Nanobody design against the DjlA N-terminal domain

The target was the co-chaperone DjlA N-terminal domain-containing protein from Magnetospirillum.

Target sequence: MTPTDLTFDQCKAIAIFAFHMMVADHKAVQAEVRRVDWLEKQLGVEGKIAPAEYFAEPDIALFPDSRSRVALLAELYQVALADGYEHPDEHALLKRLIKAFLLPSITMSALNDWAHRPADSRPPLFEAVPLH

Starting nanobody, numbered sequentially along the chain: EVQLQASGGGLVQAGGSLRLSCAASGSIFRILVAAWYRQSPGKERELVAKSTFGSTDYADSVKGRFTISNDAAKNTVDLQMNSLKPEDTAVYYCNALLFNIRGGQKILPDVWGQGTQVTVSS

Predicted starting complex, target first:
Amino acid sequence: MTPTDLTFDQCKAIAIFAFHMMVADHKAVQAEVRRVDWLEKQLGVEGKIAPAEYFAEPDIALFPDSRSRVALLAELYQVALADGYEHPDEHALLKRLIKAFLLPSITMSALNDWAHRPADSRPPLFEAVPLH
Amino acid sequence: EVQLQASGGGLVQAGGSLRLSCAASGSIFRILVAAWYRQSPGKERELVAKSTFGSTDYADSVKGRFTISNDAAKNTVDLQMNSLKPEDTAVYYCNALLFNIRGGQKILPDVWGQGTQVTVSS
Repeated sequence: MTPTDLTFDQCKAIAIFAFHMMVADHKAVQAEVRRVDWLEKQLGVEGKIAPAEYFAEPDIALFPDSRSRVALLAELYQVALADGYEHPDEHALLKRLIKAFLLPSITMSALNDWAHRPADSRPPLFEAVPLH
Repeated sequence: EVQLQASGGGLVQAGGSLRLSCAASGSIFRILVAAWYRQSPGKERELVAKSTFGSTDYADSVKGRFTISNDAAKNTVDLQMNSLKPEDTAVYYCNALLFNIRGGQKILPDVWGQGTQVTVSS
């Protein structure tokens, strides 16, 4: 489901970050490729990302507020967990983003708990994750 | 049909240099992530160097002597091997994740090149 308060450019950036996470371990398989393709479809950006845009990490300035930062991290946490990371904050890309975003520890703890719930039992993201 | 073409192997004296090159054929595929592996007789294939979005990583045994580089304009990934030692003797393989710039199946994971023999004599 595409978050309704994200811009098109933010949705593209989320998909590109997920793509970078998938390729970082150099073990891309068809299932991982399909997962990124599925995410692009869910974000409404399938076929909308120019090839050159995949070759650079997106500018984190596209995520200026706590809400957009949590939305990005929530998507990437889900990707990391699906790729087999037990602790998503150990992924190098996520570690850099978390350090750069400086979100409150209560926010990050709630996000981690939310992401570890089975997908069919998660409450809405912003009901579960405080921004302050 | 996409293939990786590895070249540049050969016989060289210890202390010498070689430059291996790996090219993706076809105008619609670009090398996105690339690695060089090597395999000596009777041993498992081992990672030598990899390049991911400008980040590079090397096996400890080659650090400071080997350099991996991507050339997006030529659609190649090269391995510059300096100060070669007899223990560097192996068949070298390139491996890449390719991006389809036309669309369709966007990513071709785990594409391999043919091996190229590197032999370093004493």

All structures and outcomes here reflect how a prediction model saw the interface, and none came from an experiment.

Round 1. F53G in CDR2, with Q105W and I107L in CDR3, scored below the starting design, which remained the running best. Neither nanobody was placed reliably on the target, so there were no contacts to explain the drop.

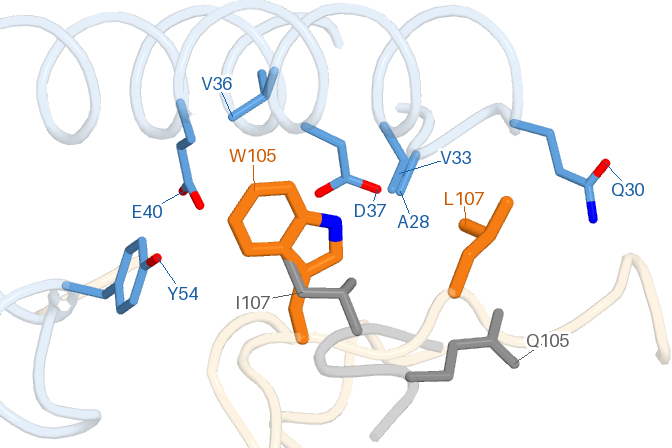
Q105W and I107L near target V33, V36, D37 and Y54, with the old binder laid onto the new pose (old side chains gray, new ones orange, target residues blue). Only one of the repeated predictions is pictured each time, with dashes for its possible hydrogen bonds; the discussion ignores those that don't recur across predictions.

Round 2. I107M in CDR3 was predicted to be harmless but no help, and was not kept. One hydrophobic side chain replaced another, and the binder's position remained uncertain.

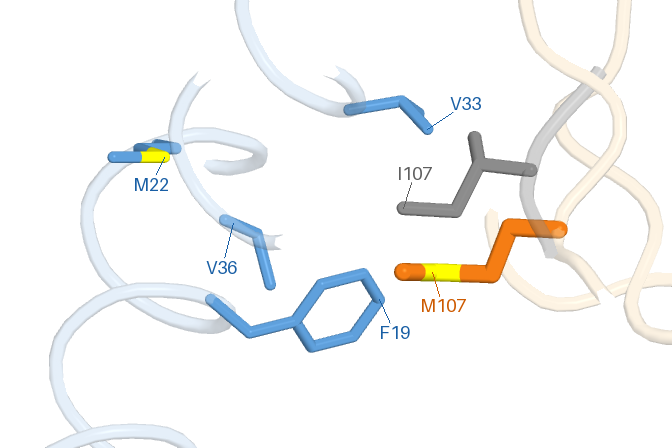
I107M with target F19, M22, V33 and V36.

Round 3. R30K and V33T in CDR1, with F53V in CDR2, greatly increased predicted affinity and became the running best. A well-defined complex emerged. Binder K30 rested against target F55, and binder V53 against target H20. Binder T33 touched target V23 and H26 and hydrogen-bonded to the histidine. Threonine is about the size of valine but adds a hydroxyl, which plausibly suited this partly polar spot. The gain could not be assigned to any one mutation.

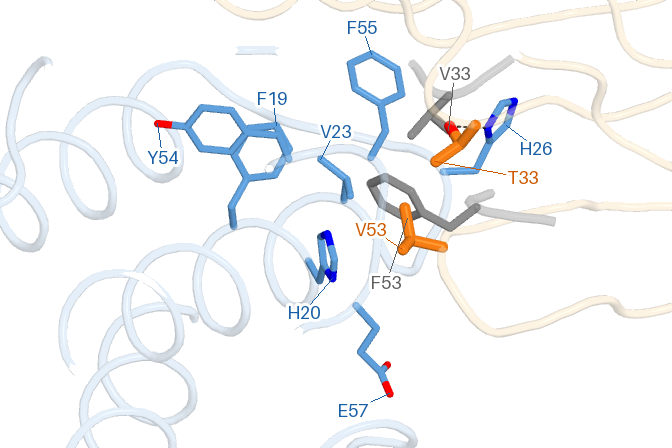
F53V and V33T with target H20, V23, H26 and F55.

Round 4. F99Y and I107P, both in CDR3, scored far below the running best and were dropped. Binder F99 had sat among target F19, P51, Y54 and F55, while binder I107 had covered target F19 and M22. The variant had no dependable placement. Tyrosine may have pushed a hydroxyl into a nonpolar patch, or proline may have distorted the loop.

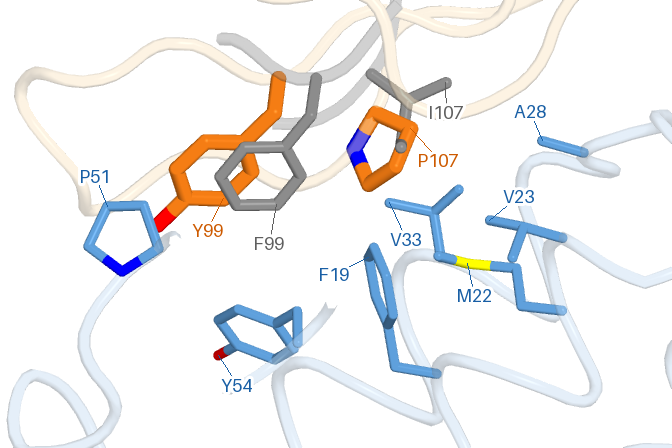
F99Y and I107P with target F19, M22, P51 and Y54.

Round 5. A35V in CDR1, with A96E and L97N in CDR3, was expected to hurt badly and was discarded. Binder A35 had lain against target H26, A96 had grazed it, and L97 had contacted target V23, H26 and K27. Afterward the model could not settle on a complex. Added bulk, a new charge and the loss of a hydrophobic side chain were all possible causes.

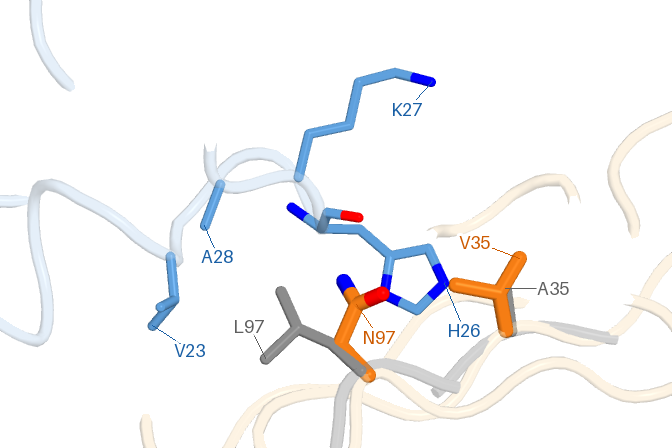
L97N and A35V near target V23, H26 and K27, with the variant laid onto the earlier design's pose.

Round 6. With T52N in CDR2, the binder was predicted to bind more tightly, and it became the running best. Binder T52 had leaned on target A24 and H26. Asparagine kept the A24 contact and hydrogen-bonded to that residue's backbone, probably because its amide reached further than the threonine hydroxyl.

The neighbors adjusted too. Binder T33 bonded to the target V23 backbone, the binder A34 backbone bonded to target H26, and binder V53 reached target E57. Meanwhile, binder K50 and N95 let go of target H26, and binder L97 left target K27.

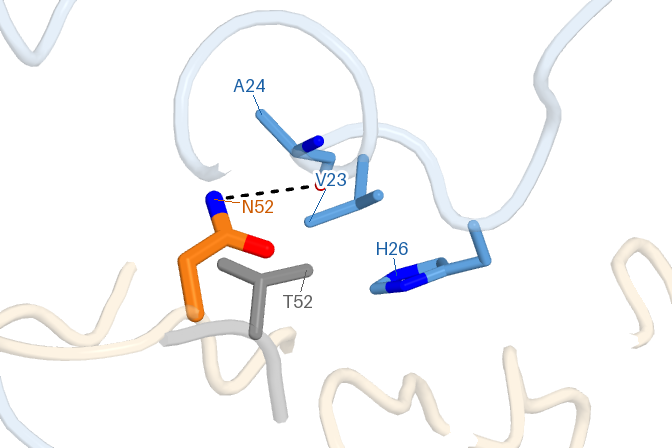
T52N with target V23, A24 and H26.

Round 7. I31V and A34G in CDR1, with R102V in CDR3, sharply decreased predicted affinity and were not kept. Binder position 31 only brushed target F55 before and after, and position 102 had no lasting contact in either form. The clearest change was at binder position 34, where glycine lost the backbone hydrogen bond to target H26. Binder T33 also lost its bond to the target V23 backbone, although binder N95 regained one to H26. Glycine's flexibility may have loosened this stretch, but it was not tested alone.

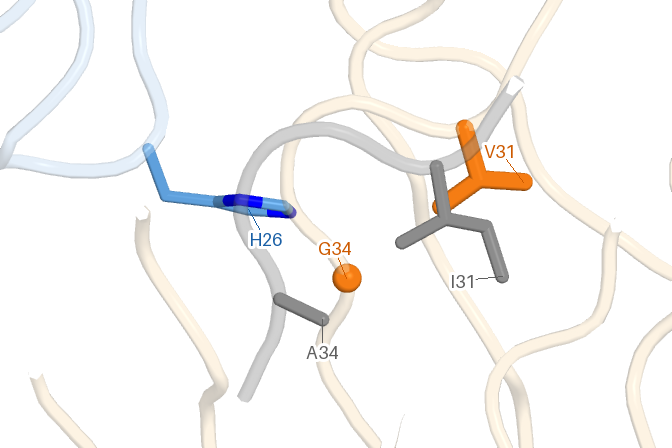
A34G and I31V with target H26.

Round 8. L97W in CDR3 was predicted to be very harmful, so leucine stayed. It had fitted against target V23 and H26, whereas the tryptophan variant lacked a credible binding position. The large indole probably did not fit that space.

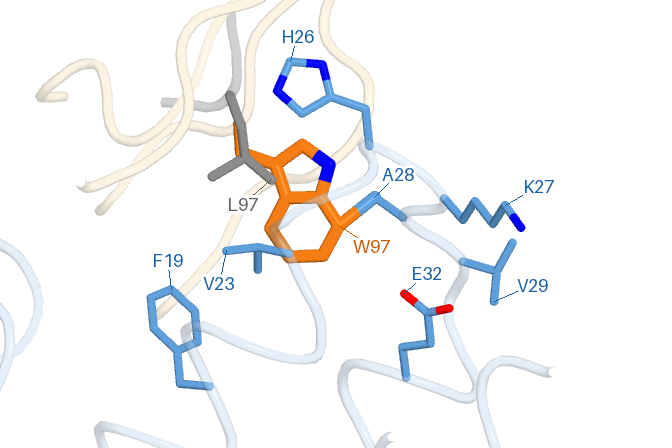
L97W with target F19, V23, H26 and K27.

Round 9. R102V and P109K, both in CDR3, scored far above the running best and replaced it. Binder P109 had touched target K27, but neither new residue held a persistent contact. Elsewhere, binder K50 gained a hydrogen bond to the target A24 backbone, binder I101 met target Y54, and binder K106 met target F19. Binder T33 lost its contacts with target V23, and binder F99 moved off target P51.

The benefit therefore seemed indirect, perhaps because removing proline let CDR3 settle differently. R102V had also appeared in the losing set of round 7, but neither round isolated it.

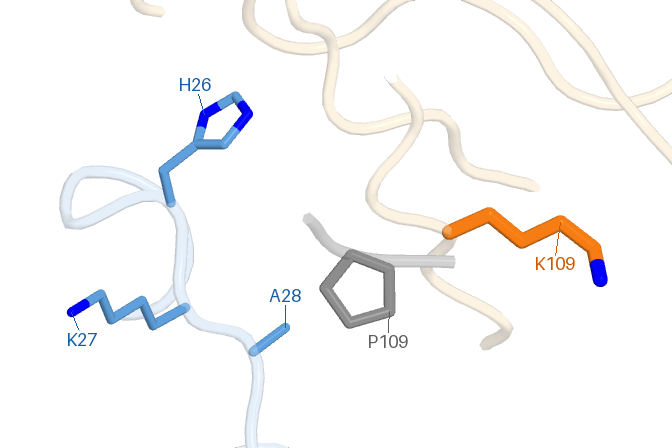
P109K with target H26, K27 and A28.

Round 10. D110N in CDR3 left predicted affinity about unchanged and was not adopted. Binder D110 had only skimmed target H26, while asparagine hydrogen-bonded to its backbone. Binder K50 lost its bond to the target A24 backbone, so the two changes may have cancelled, or both may have mattered little.

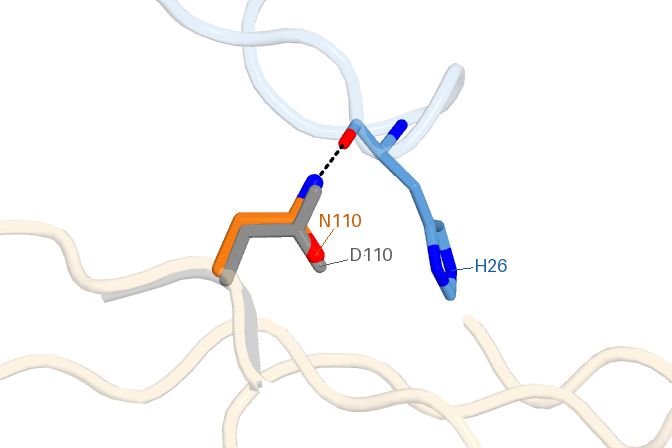
D110N with target H26.

Round 11. The CDR3 mutant N100L was predicted to bind much more weakly and was set aside. Binder N100 had made only glancing contact with target P51, yet leucine left the whole complex uncertain. The contacts did not explain this, though asparagine may have supported the loop's shape.

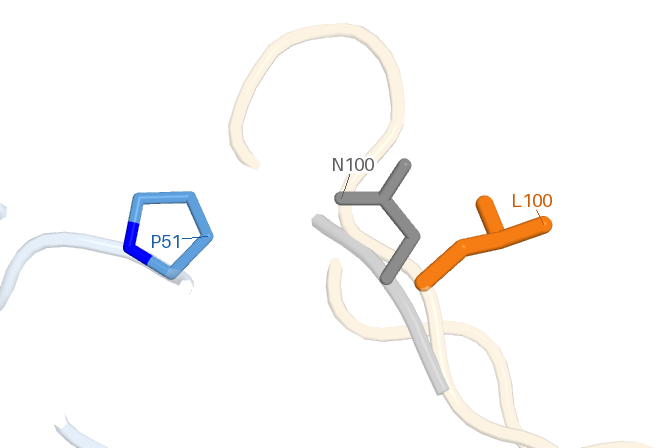
N100L with target P51.

Round 12. V53Y in CDR2, with A96S and K106R in CDR3, scored well below the running best, by a large margin, and was dropped. Binder V53 had contacted target H20, A56 and E57. Tyrosine instead lay against H20 and V23 and bonded to the H20 backbone. Binder S96 lost alanine's faint touch on target H26.

Binder R106 kept lysine's salt bridges to target D37 and E40 and its contact with F19, but lost target V33 and Y54. Binder L108 reached target F19, while binder K50 and N52 lost their bond and packing, respectively, at target A24. The bulkier residues may have shifted the fit, and keeping the charge pairs was not enough to compensate.

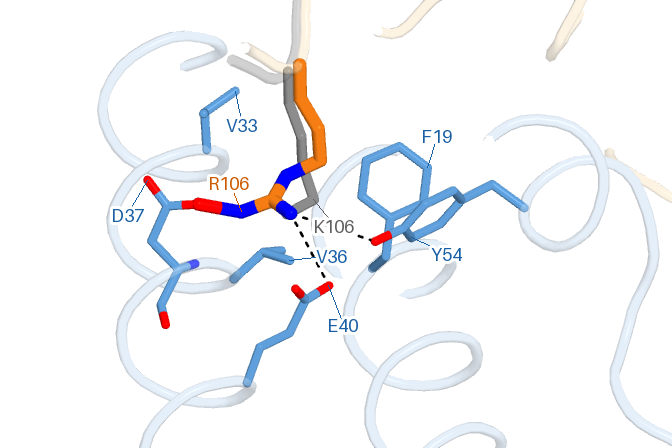
K106R with target F19, V33, D37, E40 and Y54.

Round 13. V53A in CDR2, with I101S and D110E in CDR3, was expected to hurt and was not kept. Binder A53 retained target A56 but no longer reached H20 or E57. Binder S101 retained target P51 but lost Y54, and binder E110 just grazed target H26 and K27. The binder K50 bond and N52 packing at target A24 disappeared again. Trimming hydrophobic side chains likely cost useful packing, though the mutations could not be separated.

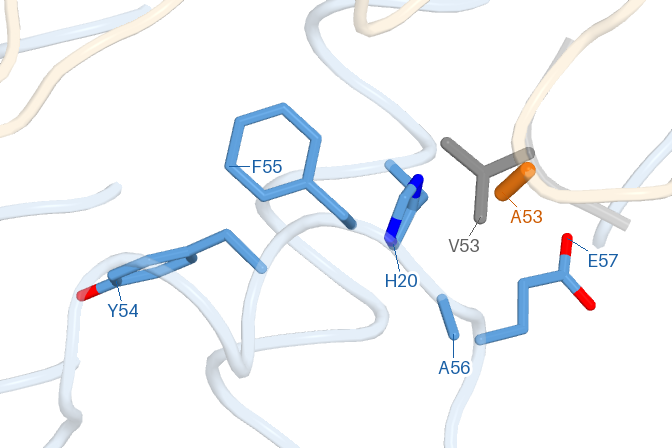
V53A with target H20, A56 and E57.

Round 14. A96Y in CDR3 caused a large decrease in predicted affinity, and alanine was retained. It had sat at the edge of target H26, and tyrosine found no stable contact. Binder N52 lost its packing against target A24, and binder K106 came away from target F19. Those more distant losses suggested that the ring disturbed the base of the loop.

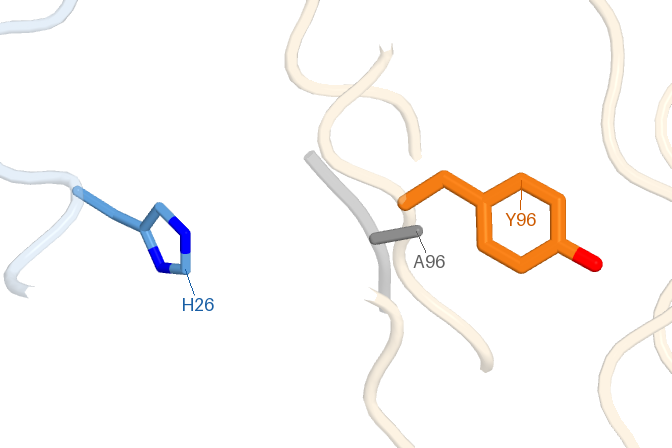
A96Y with target H26.

Round 15. D110S in CDR3 scored level with the running best, which stayed in place. Like aspartate, serine made only marginal contact with target H26. The bond from binder K50 to the target A24 backbone vanished without an evident penalty. Together with round 10, this suggested that neither that bond nor the charge at binder position 110 was essential.

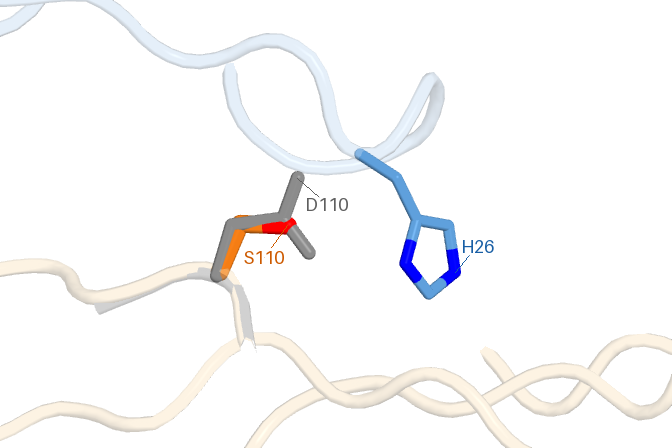
D110S with target H26.

Round 16. K50Y in CDR2 and F99G in CDR3 were predicted to be strongly harmful and were discarded. Binder Y50 still bonded to the target A24 backbone and added contact with H26. Binder G99, however, only brushed target F55, where phenylalanine had engaged F19, Y54 and F55. Binder N52 also lost its packing on target A24, and binder V53 lost target A56. Removing the aromatic ring was the likelier cause, although it was not isolated.

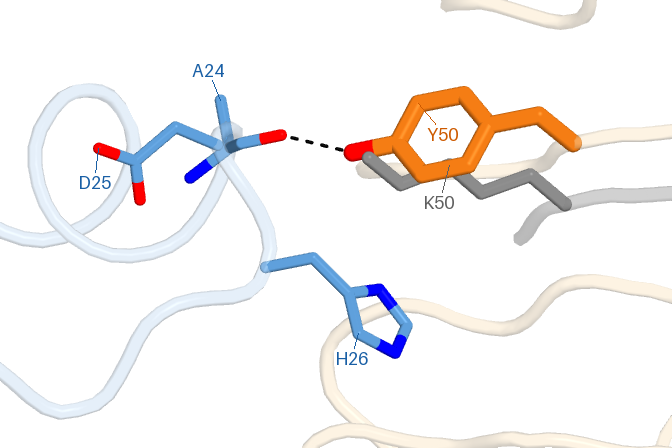
K50Y with target A24, D25 and H26.

The overall best was the round 9 design, which carried R30K, V33T, T52N, F53V, R102V and P109K. It had a confidently modelled interface and scored far above the start.

Final sequence: EVQLQASGGGLVQAGGSLRLSCAASGSIFKILTAAWYRQSPGKERELVAKSNVGSTDYADSVKGRFTISNDAAKNTVDLQMNSLKPEDTAVYYCNALLFNIVGGQKILKDVWGQGTQVTVSS

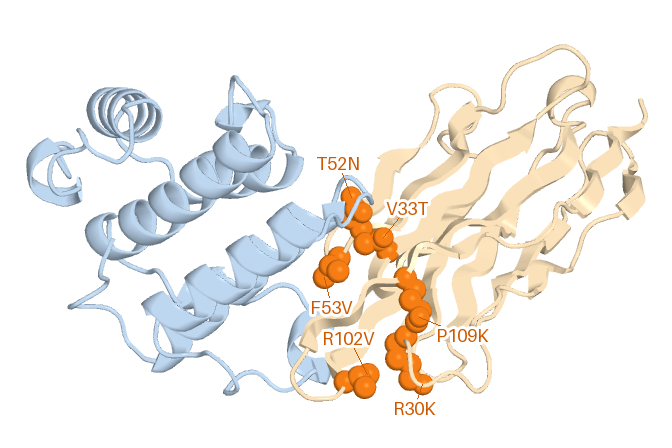
The whole final complex, with the target pale blue, the binder pale orange and side chains that differ from the start as orange spheres.

The predictions favored hydrophobic coverage of target F19, V23, P51, Y54 and F55. Binder L32, L97, F99, I101 and L108 supplied it, with K30 also resting on target F55. Binder K106 combined packing on target F19, V33 and Y54 with salt bridges to D37 and E40, making lysine a good match there.

Around target A24 and H26, the predictions favored polar side chains. Binder T33 hydrogen-bonded to H26, K50 bonded to the A24 backbone, and N52, the only mutation shown to help by itself, sat against A24. A medium-sized valine at binder position 53 fitted target H20, A56 and E57, while position 110 tolerated aspartate, asparagine or serine.

The clearest things to avoid were large aromatics at binder positions 96 and 97 and leucine in place of N100. Replacing binder F99, V53 or K106, or putting glycine at position 34, also looked unfavorable, though only in combination with other mutations.